The starting design was a 76-residue helical minibinder, modelled against dTTP/UTP pyrophosphatase with helices 2 and 3 forming most of the interface.

Target sequence: MSDATLAADPPRLYLASASPRRRELLLQIGLTHTVLRVPAPPGEDEPQHPGEAACDYVRRTARDKAERGQAWLHSQQLPDLPLLAADTTVILDGIVLGKPADRADALRMLAALSGREHEVHAAVALCHQGRLYEDVSITRVRMRALEQAELQRYCDSGEPYGKAGAYGIQGLAGAFVSHIAGSYTGVMGLPIYETAALLRSAGIAVP

Starting binder: MDEIMYEGLKELLENPSDNSEDNDESILEFSEENKFTEWQHEIFRRAFYIGLQVVKKGDFEKAPEEALEFLEKNGI

This is the structural model for those sequences.
């Protein structure tokens, strides 16, 4: 018995997201975690309610994920740890650009973003000890003018699909972004400044 | 590794979810079980979504082939 197995740090919270980017960002600030796989409601991803303002949509979505996650962990009798959820939304001219349905939809979204500034809203919600903590990071993102051939190559890369606004800033589309004003981590999917502030408000050390 | 990714794509594209979070969870779970590097996971995810476009068109039999062609084009 000469092998020493290094014990992993115990998880400090649940993350209600499979996003590798969100997991990485939490680890950057010392927040070891367990991914909580919460069953999604049936139907389309994160539906916007009729008449719902874009800013209300993103906050409600993150809150709904956190509340569903809290209900799920209780129904499964899992240990009582803080639960973090997030939602990231791309907004152009007050309109939510969700996840593209197909290649044509991705091209449409990217053409609309080309050569313009849009907003990325990154909402976080934390459930801890029966309390809900919420915040939103708003970042302005400018894309350079993009040629049609570039857009087609990008859509053929596979990267746009499953992502709000049909792009991910930390990947190939990083070459399209000429300026940001706000939180880069928020655009990636988890605004770590706001997340850390919520955790501290809940009595959780960060780091 | 190519064979593991091909089998993974065939499995996941046979019964994809309508919900992208569910699909991303399945993709991540497969990647972790097979110890994919971060790059292998990213290529696997992209391949899944390329194949999913074909599934959404109703060409279920062609979806693994389209994903396979994508992997080959990217040197996987």
């Amino acid at each position: 018995m000469s092998d020493a197995t290094l014990a992993a740090d115990p998880p400090r919270l649940y993350l209600a997201s499979a996003s590798p980017r969100r997991r990485e960002l939490l680890l950057q600030i010392g927040l070891t975690h367990t991914v909580l796989r919460v069953p999604a409601p049936p139907g389309e991803d994160e539906p916007q309610h009729p008449g719902e303002a874009a800013c209300d949509y993103v906050r409600r979505t993150a809150r709904d994920k956190a509340e569903r996650g809290q209900a799920w962990l209780h129904s499964q009798q899992l240990p009582d740890l803080p639960l973090l959820a997030a939602d990231t939304t791309v907004i152009l001219d007050g309109i939510v650009l969700g996840k593209p349905a197909d290649r044509a939809d991705a091209l449409r979204m990217l053409a609309a973003l080309s050569g313009r500034e849009h907003e990325v809203h990154a909402a976080v919600a934390l459930c801890h000890q029966g309390r809900l903590y919420e915040d939103v990071s708003i970042t302005r993102v400018r894309m350079r003018a993009l040629e049609q051939a570039e857009l087609q190559r990008y859509c053929d890369s596979g990267e746009p699909y499953g992502k709000a606004g049909a792009y991910g800033i930390q990947g190939l589309a990083g070459a399209f972004v000429s300026h940001i004003a706000g939180s880069y981590t928020g655009v990636m999917g988890l605004p770590i400044y706001e997340t850390a502030a919520l955790l501290r408000s809940a009595g959780i050390a960060v780091p | 590794m190519d064979e593991i990714m091909y089998e993974g794509l065939k499995e996941l594209l046979e019964n994809p979810s309508d919900n992208s979070e569910d699909n991303d969870e399945s993709i991540l779970e497969f990647s972790e079980e097979n110890k994919f590097t971060e790059w292998q996971h990213e290529i696997f995810r992209r391949a899944f979504y390329i194949g999913l476009q074909v599934v959404k068109k109703g060409d279920f039999e062609k979806a693994p082939e389209e994903a396979l062609e994508f992997l080959e084009k990217n040197g996987i």

On the binder's helix 2, Ser20 hydrogen-bonded to target Asp45 and Lys99, while Glu21 and Glu32 formed salt bridges with target Lys65 and Arg23. On helix 3, Arg45, Arg46, Tyr49 and Ile50 lined the target loop from Gly158 to Gly162. All structures and binding effects described here were predicted, not measured. Each variant was compared with the baseline, meaning the best design up to that point.

## Variant 1: Asp24Ile + Glu25Lys

The call for Asp24Ile + Glu25Lys was that predicted binding went sharply down. On helix 2, Asp24 had only grazed target Ala18, while Glu25 had rested against target Ala18 and Arg37. The mutant could not be placed on the target with confidence, so its contacts were unknown. A lysine beside Arg37 could plausibly cause repulsion, but the two mutations were not separated.

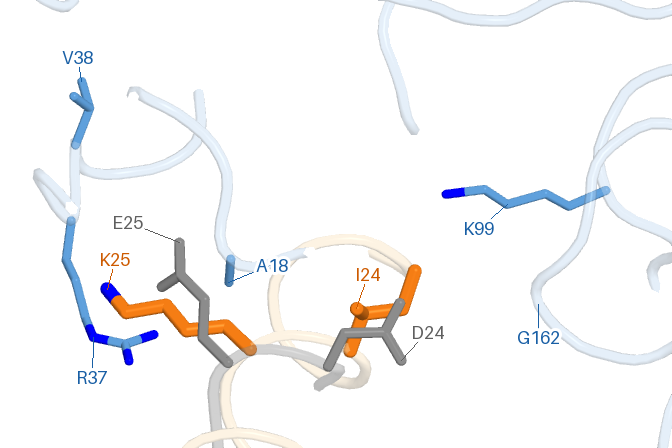
Asp24Ile + Glu25Lys, with old side chains in gray, new ones in orange, and target Ala18, Arg37, Val38, Lys99 and Gly162 in blue. Here and below, any dashes link polar atoms that lie close in one sampled model; the text counts only contacts that most of the models share.

## Variant 2: Asn19His

For binding to the target, Asn19His was predicted to be neutral. The asparagine, in the loop before helix 2, had touched target Ala40. Histidine kept that contact and also reached target Asp45, apparently to little effect, so the starting design remained the baseline.

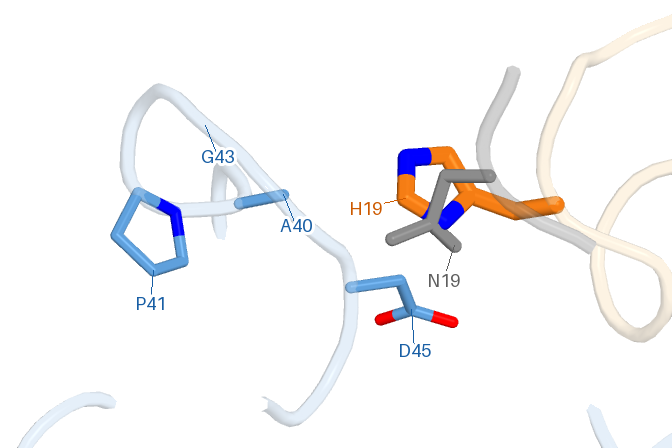
Asn19His with target Ala40, Pro41, Gly43 and Asp45.

## Variant 3: Gln53Leu + Phe70Leu

Computed affinity for Gln53Leu + Phe70Leu was improved. On helix 3, Leu53 kept the glutamine's packing against target Asp102 and Tyr161 but gave up a hydrogen bond to the backbone of target Arg103. On helix 4, Leu70 touched target Asp156, where phenylalanine had touched Ser157. A nonpolar side chain may suit the Tyr161 ring better than an amide does, although either mutation could have supplied the gain. Both were carried forward.

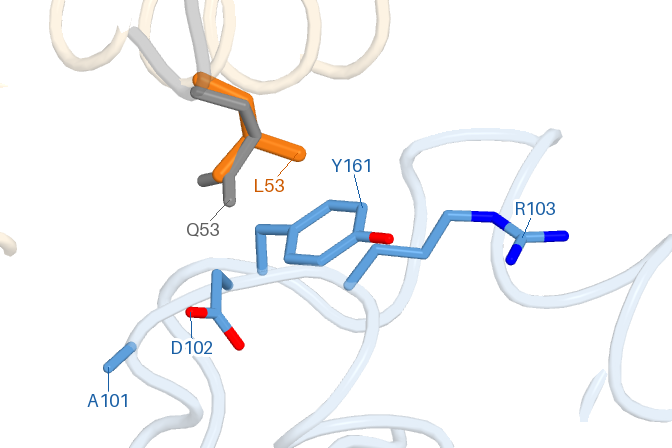
Gln53Leu with target Ala101, Asp102, Arg103 and Tyr161.

## Variant 4: Asp24Tyr

With Asp24Tyr, modelled binding went down. The aspartate had no persistent target contact in this baseline, whereas tyrosine lay against target Ala18, Ser19 and Pro20. The added contacts did not explain the loss, though the ring may have been an awkward fit. Asp24 stayed.

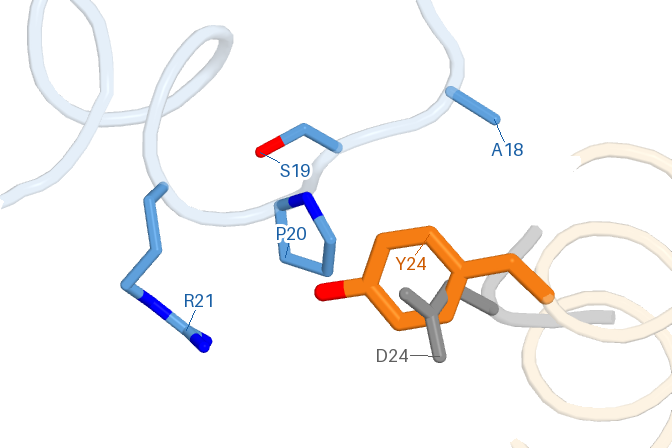
Asp24Tyr with target Ala18, Ser19, Pro20 and Arg21.

## Variant 5: Asn19Gln + Ile50Met

Asn19Gln + Ile50Met came out neutral for predicted binding. Binder Gln19 still touched target Ala40, and added contact with Asp45 and a hydrogen bond to the Gly43 backbone. On helix 3, Met50 spread beyond target Gly158 to Asp156 and Tyr161. Meanwhile, binder Glu21 lost its salt bridge to target Lys65, and binder Leu70 left target Asp156. Gains and losses may have cancelled, and neither mutation was kept.

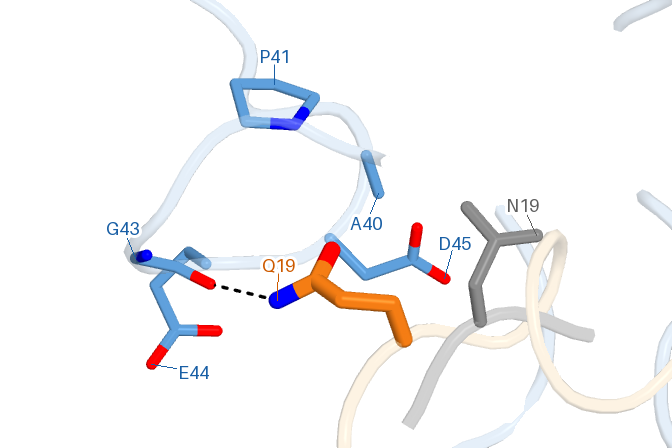
Asn19Gln with target Ala40, Pro41, Gly43, Glu44 and Asp45.

## Variant 6: Lys56Phe

Expected affinity for Lys56Phe was compromised. The helix 3 lysine had just brushed target Ala101, and phenylalanine found no lasting partner. Some contacts appeared elsewhere, but binder Ser20 lost a hydrogen bond to target Asp45, and binder Tyr49 came off target Gly162. This suggested a less favorable seating of the binder, and Lys56 stayed.

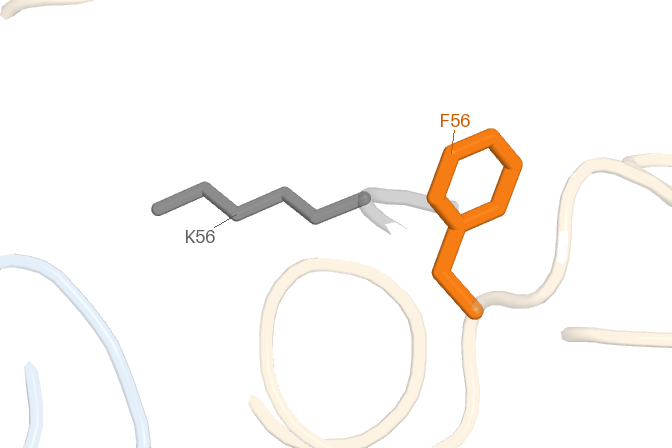
Lys56Phe, with the old binder overlaid on the new pose and no target residue near enough to draw.

## Variant 7: Glu25Phe

The prediction for Glu25Phe was that binding went up. Glutamate had contacted target Ala18 and Arg37, forming a salt bridge with the latter. Phenylalanine gave up that charge pair but covered target Ser17, Ala18, Val35, Leu36 and Arg37. Binder Asp22 also gained a salt bridge and a backbone hydrogen bond with Arg37, and binder Glu21 settled against target Lys65.

The likely reading was that a broad ring suited this patch of small and aliphatic residues, while a nearby acid could still pair with the arginine. Phe25 joined the baseline.

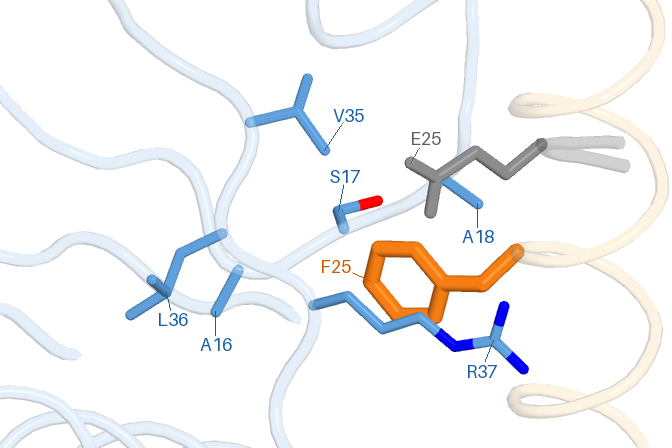
Glu25Phe with target Ala16, Ser17, Ala18, Val35, Leu36 and Arg37.

## Variant 8: Phe25Ile

Phe25Ile was detrimental to computed binding. Isoleucine reached only target Arg37, and binder Asp22 lost its bonds to that residue. Being hydrophobic was apparently not enough here, since the shorter, branched side chain did not span the patch as the ring had. Phe25 was retained.

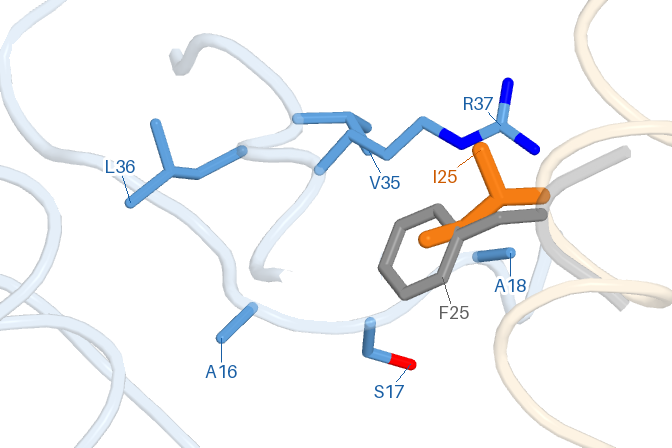
Phe25Ile with target Ala16 to Ala18 and Val35 to Arg37.

## Variant 9: Arg46Lys

Arg46Lys left predicted affinity compromised. On helix 3, arginine had lain against target Gly158 and Glu159, with a salt bridge to Glu159 and a hydrogen bond to the Ser157 backbone. Lysine kept the packing but neither polar interaction, and binder Arg45 switched a hydrogen bond from the backbone of target Glu159 to that of Gly162. Since the charge was unchanged, arginine's reach and flat guanidinium group probably mattered. Arg46 stayed.

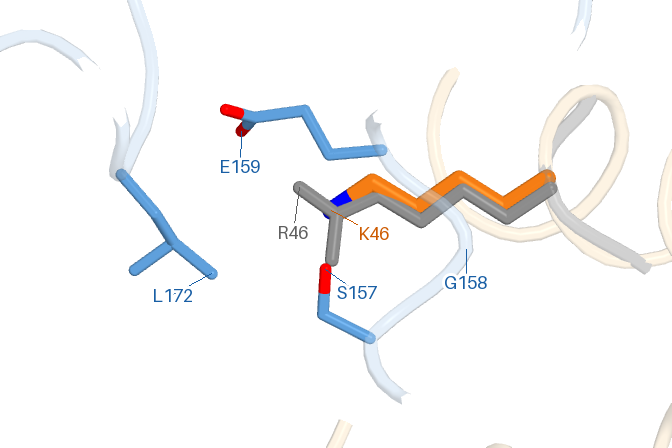
Arg46Lys with target Ser157, Gly158, Glu159 and Leu172.

## Variant 10: Asp2Leu

For Asp2Leu, modelled binding was flat. Neither side chain at this helix 1 position made a lasting target contact. Binder Arg46 lost its hydrogen bond to target Ser157 here too, which suggested that this bond alone was worth little. The baseline was unchanged.

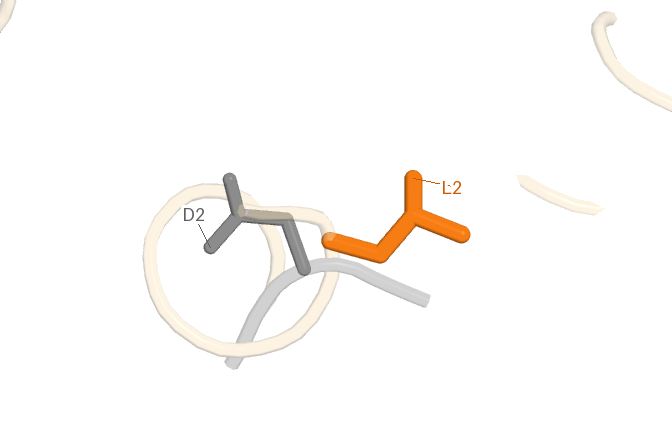
Asp2Leu, with no target residue close enough to draw.

## Variant 11: Ile50Leu

For target binding, Ile50Leu was computed to be neutral. Both isomers sat against target Gly158 and seemed to serve equally well. Elsewhere, binder Glu38 gained a salt bridge with target Arg21 and binder Lys56 bonded to the backbone of target Ala101, while binder Arg46 let go of target Ser157. The mutation was not kept.

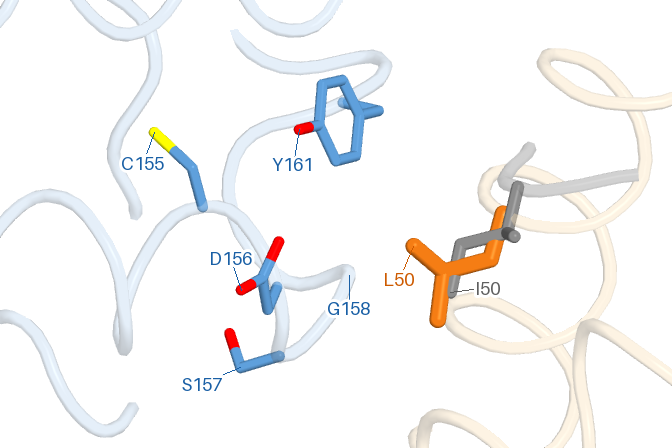
Ile50Leu with target Cys155, Asp156, Ser157, Gly158 and Tyr161.

## Variant 12: Phe25Glu + Tyr49Val

Predicted affinity for Phe25Glu + Tyr49Val was severely compromised. Restoring glutamate shrank the footprint of position 25 to target Ala18 and Arg37, and binder Asp22 and Ser26 lost their bonds to Arg37. On helix 3, Val49 still touched target Tyr161 but no longer reached Gly162. The first mutation undid an earlier gain, and the size of the drop suggested that losing the tyrosine added to the cost, though it was not tested alone. Both aromatics stayed.

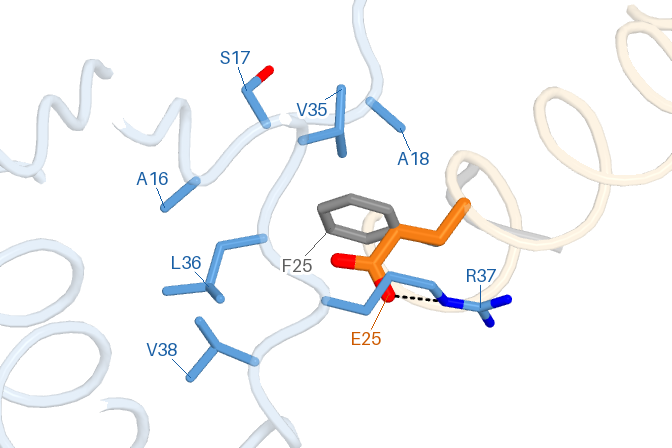
Phe25Glu with target Ala16 to Ala18 and Val35 to Val38.

## Variant 13: Pro64Leu

With Pro64Leu, predicted binding went up. Neither residue at this helix 4 position had a steady partner on the target. Binder Leu70 gained contact with target Ser157 as binder Ile76 and Arg46 lost theirs, and binder Glu21 stopped packing against target Lys65. These shifts did not explain the gain.

Proline lacks the backbone NH used in helical hydrogen bonding, so leucine may have helped indirectly by steadying the helix or its packing within the binder. Leu64 was carried forward.

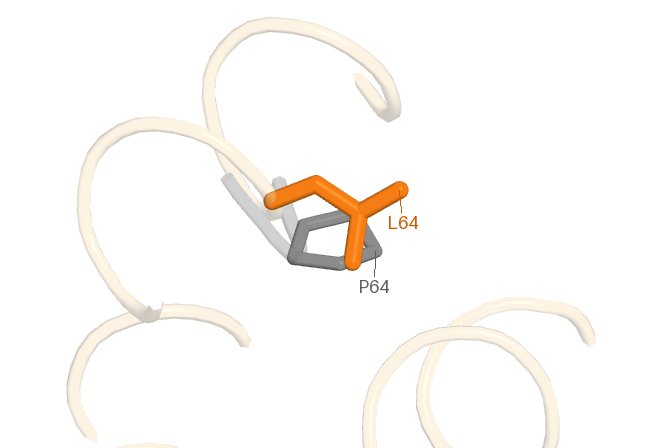
Pro64Leu, with no target residue within drawing range.

## Variant 14: Glu29Ala

Glu29Ala was neutral for modelled binding. The helix 2 glutamate had leaned on target Arg37 and formed a salt bridge with it, and alanine did neither. That pair appeared dispensable, perhaps because other binder residues already engaged Arg37. With nothing gained, Glu29 stayed.

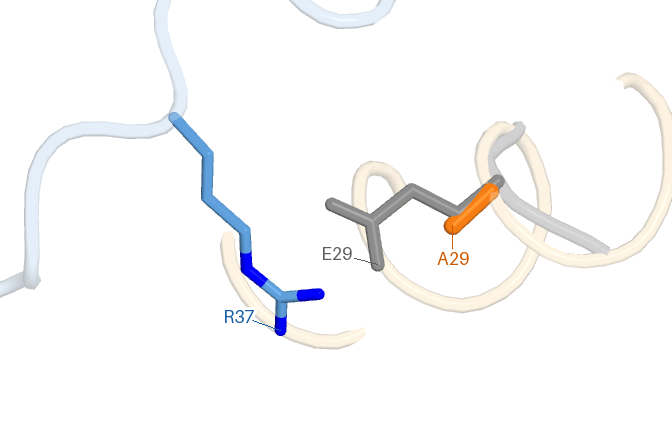
Glu29Ala with target Arg37.

## Variant 15: Glu32Leu + Arg46Lys

Computed affinity for Glu32Leu + Arg46Lys was reduced. On helix 2, Leu32 only skimmed target Arg23, where glutamate had formed a salt bridge, although binder Leu28 gained contact with that arginine. Binder Lys46 kept its packing and, this time, the salt bridge to target Glu159, so a broken bridge could not be a general explanation for lysine's results. Because Arg46Lys had already been unfavorable alone, the cost of Glu32Leu remained uncertain. Neither was adopted.

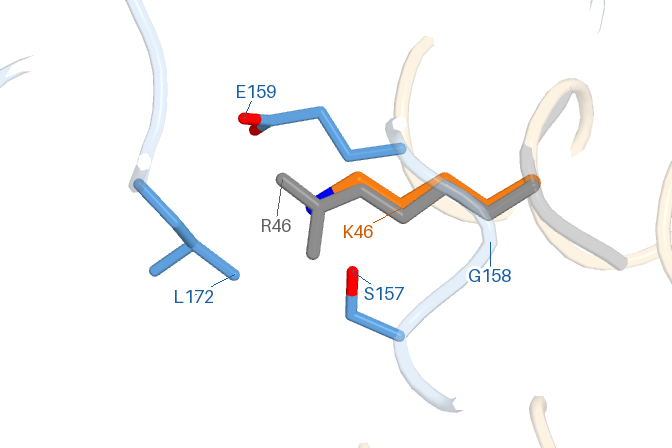
Arg46Lys in the double mutant, with target Ser157, Gly158, Glu159 and Leu172.

## Variant 16: Glu38Ser

The call for Glu38Ser was that expected binding stayed flat. On helix 3, Glu38 had sat near the like charge of target Glu24, and serine made no persistent contact. Removing the apparent repulsion brought no benefit, possibly because solvent already screened it. The baseline stood.

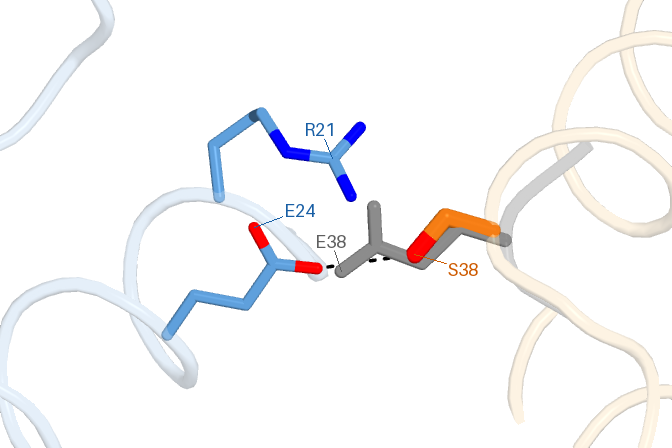
Glu38Ser with target Arg21 and Glu24.

## Variant 17: Arg45Ser + Leu70His

Arg45Ser + Leu70His was predicted to be strongly detrimental to binding. Despite lying near the positive charge of target Lys163, Arg45 on helix 3 had hydrogen-bonded to the backbone of target Glu159 and Tyr161. Serine lost touch with the target, whereas His70 sat against target Ser157 as leucine had. The missing backbone bonds were the likelier cause, but a contribution from histidine could not be excluded. Neither mutation was kept.

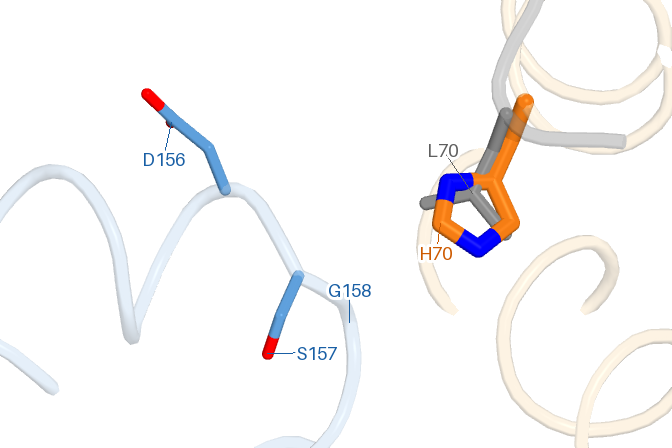
Leu70His with target Asp156, Ser157 and Gly158.

## The best design and what the predictions favored

The best design overall was variant 13, carrying Glu25Phe + Gln53Leu + Pro64Leu + Phe70Leu. Its predicted binding was far better than that of the start, and its interface was modelled with confidence.

Final binder: MDEIMYEGLKELLENPSDNSEDNDFSILEFSEENKFTEWQHEIFRRAFYIGLLVVKKGDFEKALEEALELLEKNGI

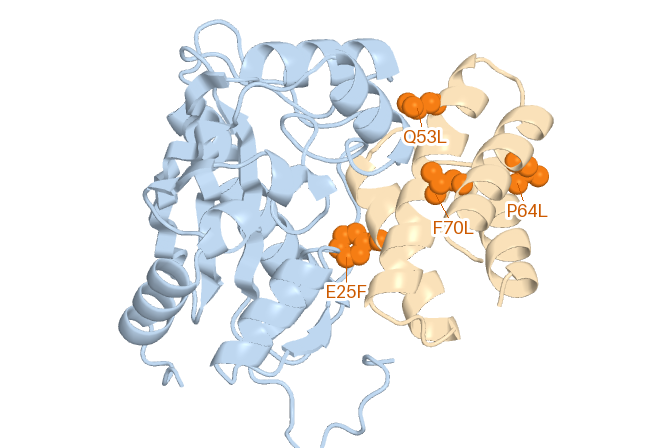
The whole final complex, with the target in pale blue, the binder in pale orange and the side chains that differ from the start as orange spheres.

On binder helix 2, the predictions favored an aromatic ring at position 25, where phenylalanine covered the target patch around Ala18, Val35 and Arg37 better than glutamate or isoleucine did. Binder Ser20, Glu21, Asp22, Ser26 and Glu32 supplied polar contacts around it, though none was mutated alone.

On helix 3, they favored arginine over lysine at position 46, facing target Glu159. Paired mutations also supported keeping binder Arg45 for hydrogen bonds to the target backbone, and binder Tyr49 and Leu53 for packing around target Tyr161. On helix 4, leucine was preferred to proline at 64 even without a target contact, while Leu70 shared its credit with Leu53.

The changes tried at binder positions 2, 19, 29, 38 and 50 made little predicted difference, even where they added contacts. The models argued against an aromatic at 24 or 56, against combining Ile24 with Lys25, and against shortening the rings and arginines that lay across the two main target patches.